# Fitting a minibinder to an Rrf2 family protein

A phenylalanine on a helix of the target, an Rrf2 family protein from *Lactococcus*, offers its ring to a cluster of binder side chains. The binder is a helical miniprotein of 70 residues.

Target sequence: MPLSSRFTIALHILSLLGTKDKEKMTSQLMAASIGVNPVVVRKVLGHLKTADIITVKRGQGGASIAKTPENITYFDVYRAVEVVPKAGLFNFHNNPNPACVVGKNIHAILDDDLAHAQETFESFLKTKTIAQLLDKTNQYIQD

Starting binder: SESEREVRELRRMLRDFFKKNKGKKVSDADILFFLPKIMDVLRSAESASEYIEVLKLFSQFESFVKKANS

The predicted pose of the binder on its target:
């Protein structure tokens, strides 16, 4: 099962919405294209709408990308569809073993590595935009 | 446990990726597949040993990408 399947599904949805043939993109049609249950597609659409990445109108395939695609990063999409705790990505330090010297000090041992991993991840996703996704998708379809 | 299985699976996938891609450039598609996966497995870790193992895997992936794309 691919990790961050909600993120991958979200990118696929935005790719579909950004093509010229986006008419009648129901959750059933998107689910067929992506290969997932329509309930999952509707859940991801809800997250994207809540984050103002898409708008949804009543009627035939009423979802559209709400902002200039150059202003939507992959990080914005990731945050919209993944649950990220307010205290940060990692909270394993809540219950260290106080009877163990390593357990007592694990917070100090790992914090820099965890911060570096988080910064590397966020920085990479912030360098990628939905405009880049759509340019690649449209070039592939036309070629 | 589920977290232990996820760590083992990640380790296996990265080992296979490093073997298959030795001497090749690492694409943005590969980074977009692995980097979020590493972070989600790290987020799901339940013990200090799991965190240490996943951070080691992250460091190996980061080093592999830097070397491959330098």
């Amino acid at each position: 099962m691919p990790l961050s399947s909600r993120f991958t599904i979200a990118l696929h949805i935005l790719s579909l919405l950004g093509t010229k043939d986006k008419e009648k993109m129901t959750s059933q049609l998107m689910a067929a294209s992506i290969g997932v249950n329509p309930v999952v597609v509707r859940k991801v659409l809800g997250h994207l709408k809540t984050a103002d990445i898409i708008t949804v109108k009543r009627g035939q395939g009423g979802a559209s990308i709400a902002k200039t695609p150059e202003n939507i990063t992959y990080f914005d999409v990731y945050r919209a569809v993944e649950v990220v705790p307010k205290a940060g990505l990692f909270n394993f330090h809540n219950n260290p073993n106080p009877a163990c010297v390593v357990g007592k000090n694990i917070h100090a041992i790992l914090d820099d590595d965890l911060a570096h991993a988080q910064e590397t991840f966020e920085s990479f996703l912030k360098t990628k935009t939905i405009a880049q996704l759509l340019d690649k998708t449209n070039q592939y379809i036309q070629d | 446990s589920e977290s232990e299985r996820e760590v083992r699976e990640l380790r296996r996938m990265l080992r296979d990726f490093f073997k298959k891609n030795k001497g090749k450039k690492v694409s943005d598609a590969d980074i977009l597949f692995f980097l979020p996966k590493i972070m989600d497995v790290l987020r799901s870790a339940e013990s200090a040993s799991e965190y240490i193992e996943v951070l080691k895997l992250f460091s190996q992936f980061e080093s592999f990408v830097k070397k491959a794309n330098s």

That ring belongs to target Phe124, which, like its neighbour Phe121, meets the binder's second helix. The third helix lies along the target from Ile106 to Thr120. All structures and effects on binding described here are computed, not measured. Each round makes one or more swaps in the parent sequence, the best design so far, and the swapped residues are always the binder's.

## Round 1: Methionine in place of Asp40

Asp40, in helix 2, rests against target Leu3 and hydrogen-bonds to the backbone of Ser4, but sits near the like charge of Glu82. With methionine here, predicted affinity is essentially unchanged, and the parent sequence stays.

Met40 finds no lasting partner, while binder Arg43 and Tyr51 gain contact with target Phe90 and Leu114, respectively. Relief of the charge repulsion may offset the lost hydrogen bond.

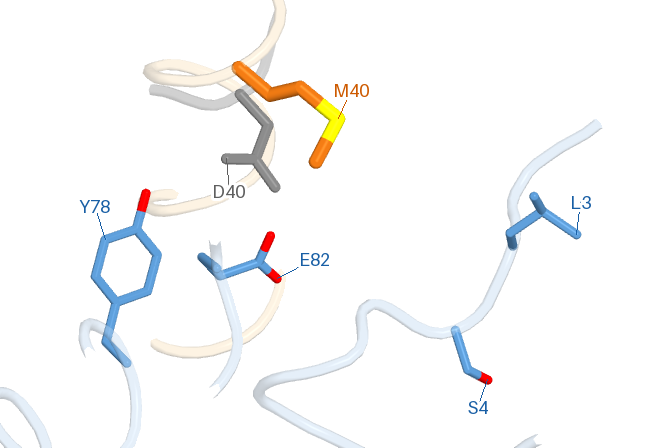
Methionine (orange) in place of Asp40 (gray), with target Leu3, Ser4, Tyr78 and Glu82 in blue. Here and below, any dashes link polar atoms that lie close in one sampled model; the text counts only contacts that most of the models share.

## Round 2: Isoleucine in place of Val41, leucine in place of Glu62

Val41 in helix 2 has no regular contact with the target, whereas Glu62 in helix 3 touches and hydrogen-bonds to target His116. The modelled interface deteriorates sharply, and both swaps are dropped.

The variant cannot be placed reliably on the target. Leucine's side chain cannot form the hydrogen bond, which suggests a cause, but the effects of the two swaps cannot be separated.

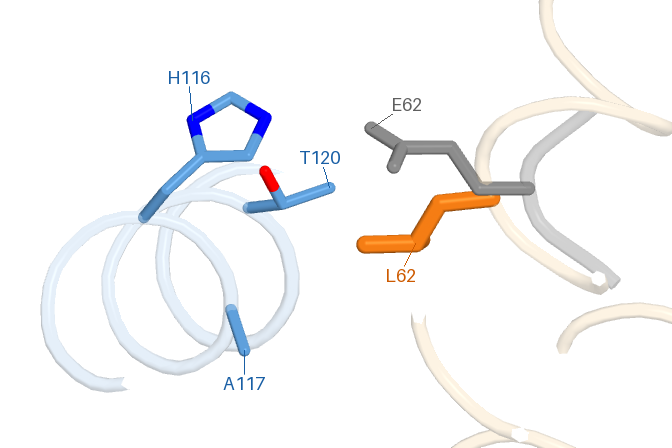
Leucine in place of Glu62, with target His116, Ala117 and Thr120.

## Round 3: Glutamine in place of Arg43

From helix 2, Arg43 only grazes target Tyr78, Glu82, Val83, Leu89 and Phe90. The swap leaves predicted affinity about level and is not kept.

Glutamine brushes target Leu3, Tyr78 and Leu89 just as lightly, so the arginine's charge probably contributes little.

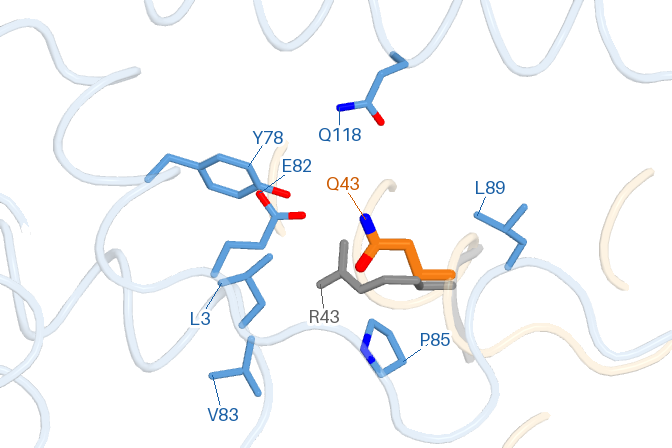
Glutamine in place of Arg43, with target residues including Leu3, Tyr78, Glu82 and Leu89.

## Round 4: Lysine in place of Tyr51

Tyr51, in helix 3, leans on target Phe92. Predicted affinity increases with lysine, which enters the parent sequence.

Lys51 still touches Phe92 and adds hydrogen bonds to the target backbone at Leu89 and Asn91. Its flexible chain probably preserves some nonpolar contact while delivering an amino group to the loop's carbonyl oxygens. Elsewhere, binder Met39 and Leu42 reach target Leu89, and binder Glu46 forms a backbone-to-backbone hydrogen bond with target His93. Binder Glu62 stops packing against target His116.

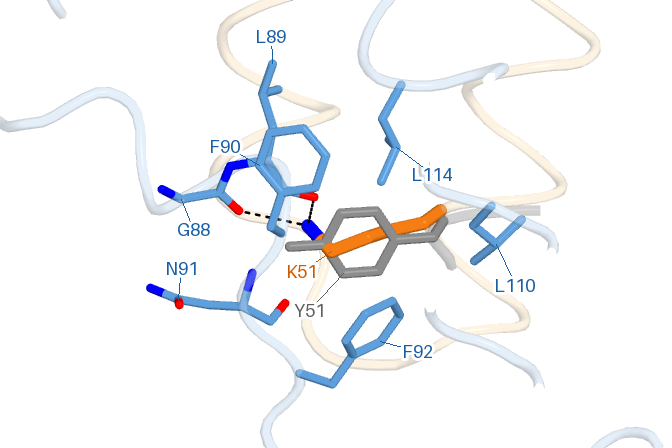
Lysine in place of Tyr51, with target Gly88 to Phe92, Leu110 and Leu114.

## Round 5: Leucine in place of Pro36, aspartate in place of Ala48

In the current parent sequence, Pro36 of helix 2 meets target Ser4, Phe7 and Phe121, and Ala48 of helix 3 meets target Ile106. The modelled interface improves greatly, and both swaps are carried forward.

Leu36 keeps the proline's partners, while Asp48 lies against target Leu110. Binder Asp28 gains packing on target Phe124 and Lys128 and loses a salt bridge to Lys136. Binder Met39 and Leu42 let go of target Leu89. Leucine plausibly fills the aromatic patch better and restores the helical backbone hydrogen bond that proline cannot donate, but neither swap is tested alone.

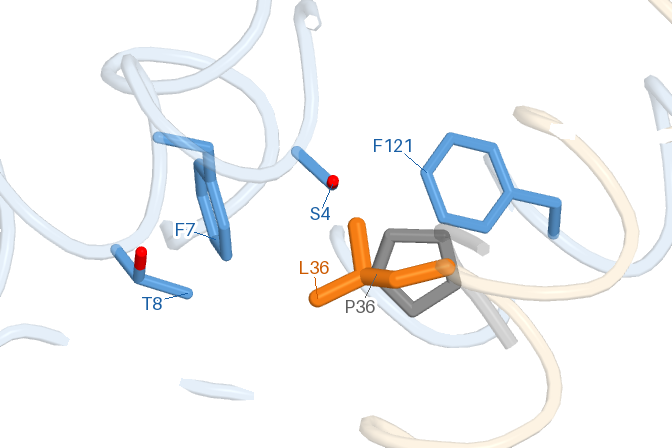
Leucine in place of Pro36, with target Ser4, Phe7, Thr8 and Phe121.

## Round 6: Phenylalanine in place of Leu10

Leu10 lies in helix 1, clear of the target. No appreciable change in predicted affinity follows, and leucine stays. The new ring also misses the target, which likely explains the indifference.

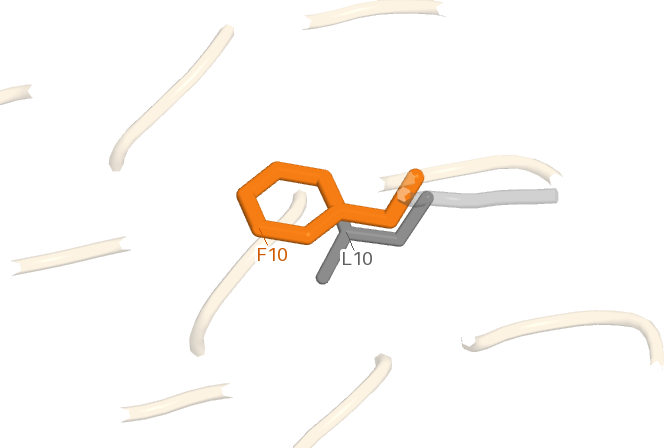
Phenylalanine in place of Leu10, with no target residue near enough to draw.

## Round 7: Valine in place of Phe58

The ring of Phe58 extends from helix 3 over target His116, Ala117 and Thr120. Predicted affinity decreases steeply, so the parent sequence keeps phenylalanine.

Valine only skims Ala117, and a new hydrogen bond from binder Asp48 to target His107 does not compensate. The small alanine probably leaves room on the target helix that a broad ring can cover and a short, branched side chain cannot.

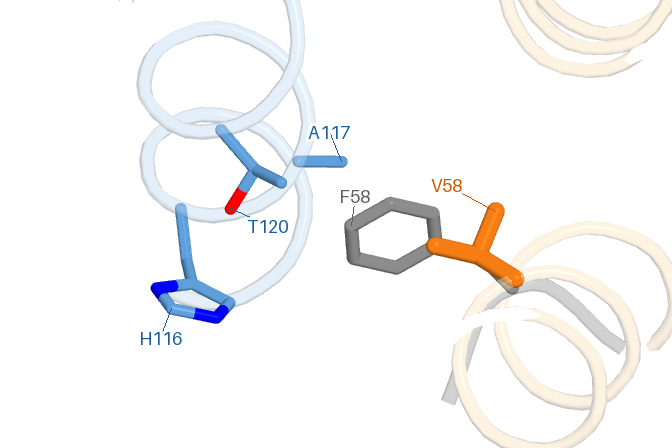
Valine in place of Phe58, with target His116, Ala117 and Thr120.

## Round 8: Tryptophan in place of Leu35

Leu35, in helix 2, sits against target Phe121 and Phe124. With tryptophan the modelled interface deteriorates, and the swap is discarded.

Trp35 retains both partners and adds target Thr120. Binder Arg43 also gains contact with target Phe90, and binder Asp48 hydrogen-bonds to target His107. These added contacts do not explain the decline, though the rigid indole may fit less comfortably than leucine.

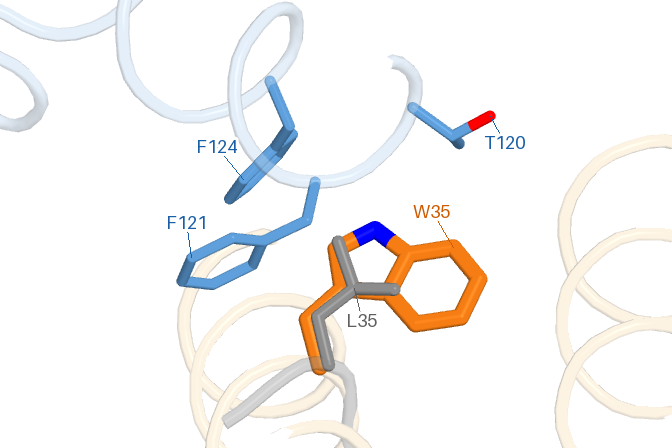
Tryptophan in place of Leu35, with target Thr120, Phe121 and Phe124.

## Round 9: Leucine in place of Asp28, glutamine in place of Phe58

Asp28 of helix 2 touches target Phe124 and forms a salt bridge with Lys128. Binder Phe58 covers target His116, Ala117 and Thr120. A large decrease in predicted affinity follows, and neither swap survives.

No dependable arrangement of the complex emerges. Given the result with valine, losing the ring at position 58 is a likely contributor, while the cost of removing the salt bridge remains unknown.

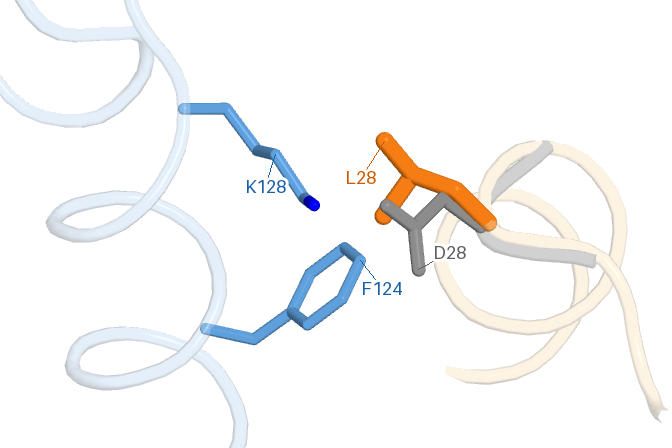
Leucine in place of Asp28, overlaid on the earlier design's pose, with target Phe124 and Lys128.

## Round 10: Alanine in place of Arg8

Arg8, in helix 1, has no persistent partner on the target. The modelled interface fares much the same with alanine, and arginine is retained. Alanine makes no contact either, suggesting that this charge is too remote to matter.

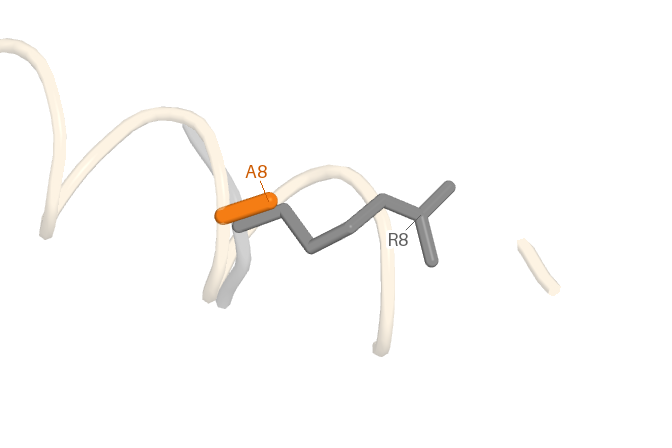
Alanine in place of Arg8, with no target residue close enough to show.

## Round 11: Alanine in place of Leu32

Leu32 projects from helix 2 among the rings of target Phe7, Tyr74 and Phe124. On shortening it, the modelled interface deteriorates severely, and leucine stays.

Ala32 still touches Phe7 and Tyr74 but no longer reaches Phe124. Binder Asp28, Phe33 and Leu36 pick up target Tyr74, Ser4 and Leu3, respectively, without making up the loss. A methyl group probably leaves this aromatic recess underfilled.

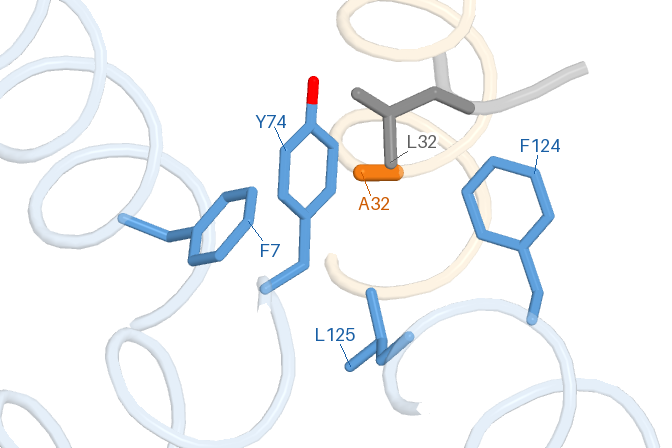
Alanine in place of Leu32, with target Phe7, Tyr74, Phe124 and Leu125.

## Round 12: Methionine in place of Asn21

Asn21 ends helix 1 and does not engage the target. Predicted affinity holds roughly steady, and the swap is set aside. Methionine is equally unengaged, so its nonpolar surface presumably buries nothing at the interface.

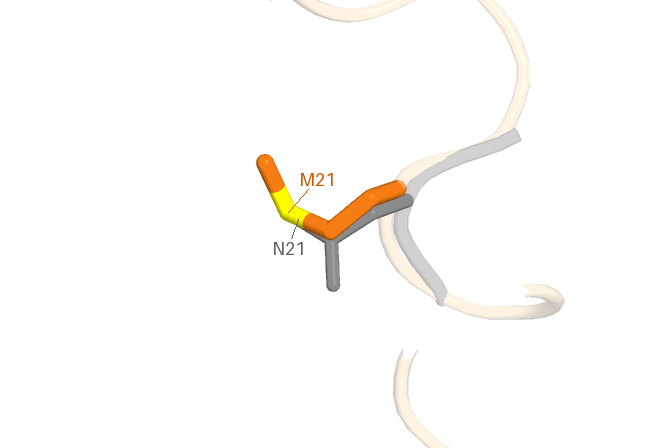
Methionine in place of Asn21, with no target residue in drawing range.

## Round 13: Glutamate in place of Ser49

Ser49 belongs to helix 3 but makes no sustained target contact. The swap has little effect on the modelled interface, and serine remains. Even the longer glutamate finds no partner, probably because this position points away from the target.

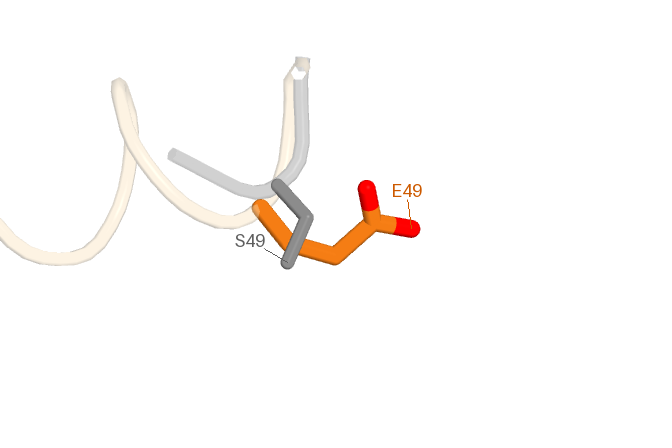
Glutamate in place of Ser49, with no target residue near enough to appear.

## Round 14: Asparagine in place of Phe34, glutamine in place of Arg43

Both positions lie in helix 2. Phe34 has no stable target contact, and Arg43 now lightly brushes target Leu3, Leu89 and Phe90. Together the swaps leave predicted affinity about where it is, and the parent sequence stands.

Asn34 remains unengaged, Gln43 settles against target Leu89, and binder Met39 gains target Phe90. As in round 3, position 43 appears tolerant of glutamine.

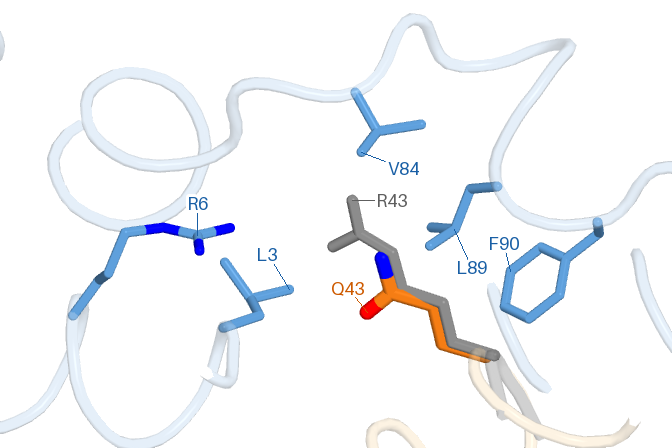
Glutamine in place of Arg43, with target Leu3, Arg6, Val84, Leu89 and Phe90.

## Round 15: Isoleucine in place of Val7, arginine in place of Glu9

Neither Val7 nor Glu9, both in helix 1, holds any contact with the target. The modelled interface is no better or worse to speak of, and the pair is not adopted. The new side chains also stay clear, so the extra bulk and reversed charge seem to go unfelt.

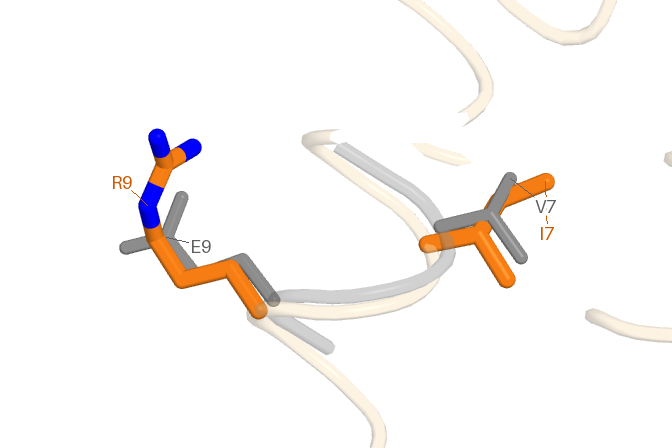
Isoleucine in place of Val7 and arginine in place of Glu9, with no target residue near enough to draw.

## Round 16: Glutamate in place of Lys22

Lys22 sits in the loop after helix 1, out of contact with the target. Predicted affinity scarcely moves, and lysine is kept. Glutamate likewise has no target partner, and distance is the likely reason that either charge serves.

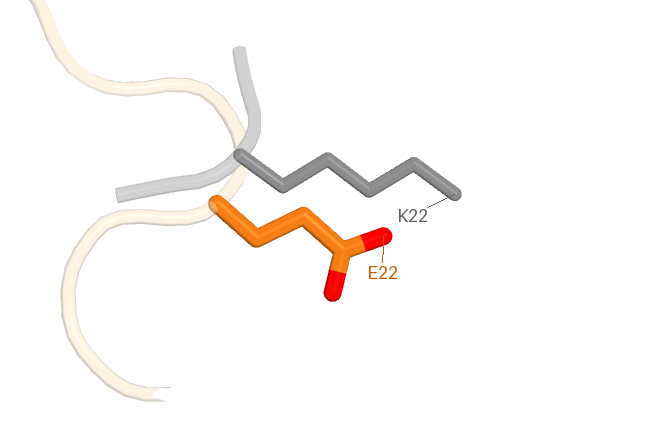
Glutamate in place of Lys22, with no target residue close enough to show.

## The resulting design

The best design overall has leucine in place of Pro36, aspartate in place of Ala48 and lysine in place of Tyr51. Predicted affinity increases greatly over the start, and the interface is modelled with confidence.

Final binder: SESEREVRELRRMLRDFFKKNKGKKVSDADILFFLLKIMDVLRSAESDSEKIEVLKLFSQFESFVKKANS

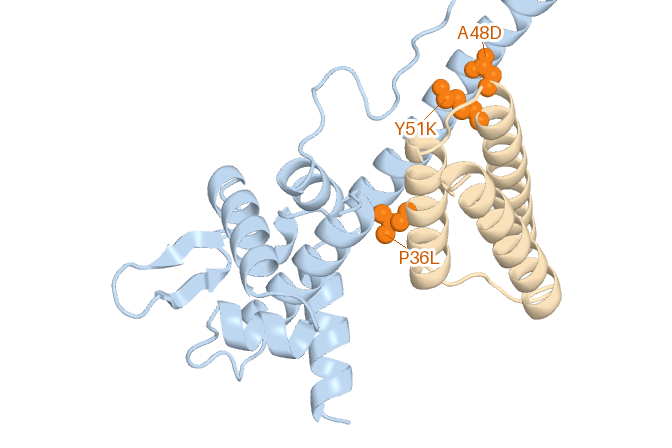
The whole final complex, with the target pale blue, the binder pale orange and the side chains that differ from the start as orange spheres.

## What the target wants from a binder

The predictions favor a well-fitted nonpolar face on helix 2. Binder Ile31, Leu32, Leu35, Leu36 and Met39 cover the aromatic patch of target Phe7, Tyr74, Phe121 and Phe124, and binder Leu42 extends the cover to target Phe90 and Leu114. Size appears to matter in both directions, since leucine is strongly preferred to alanine at position 32 and preferred to tryptophan at 35.

On helix 3, they favor a broad ring at position 58, beside Leu55. Lysine is preferred to tyrosine at 51, although in the final model it rests on target Leu110 without its earlier hydrogen bonds. Leu36 and Asp48 are supported only as a pair.

At the edges, the models suggest keeping acidic side chains at binder positions 28 and 62, opposite target Lys128 and His116, though each is changed only alongside another swap. The swaps tried in helix 1, its following loop and positions 34, 40, 43 and 49 offer no clear predicted gain. The changes most clearly to avoid are those that shrink Leu32 or Phe58.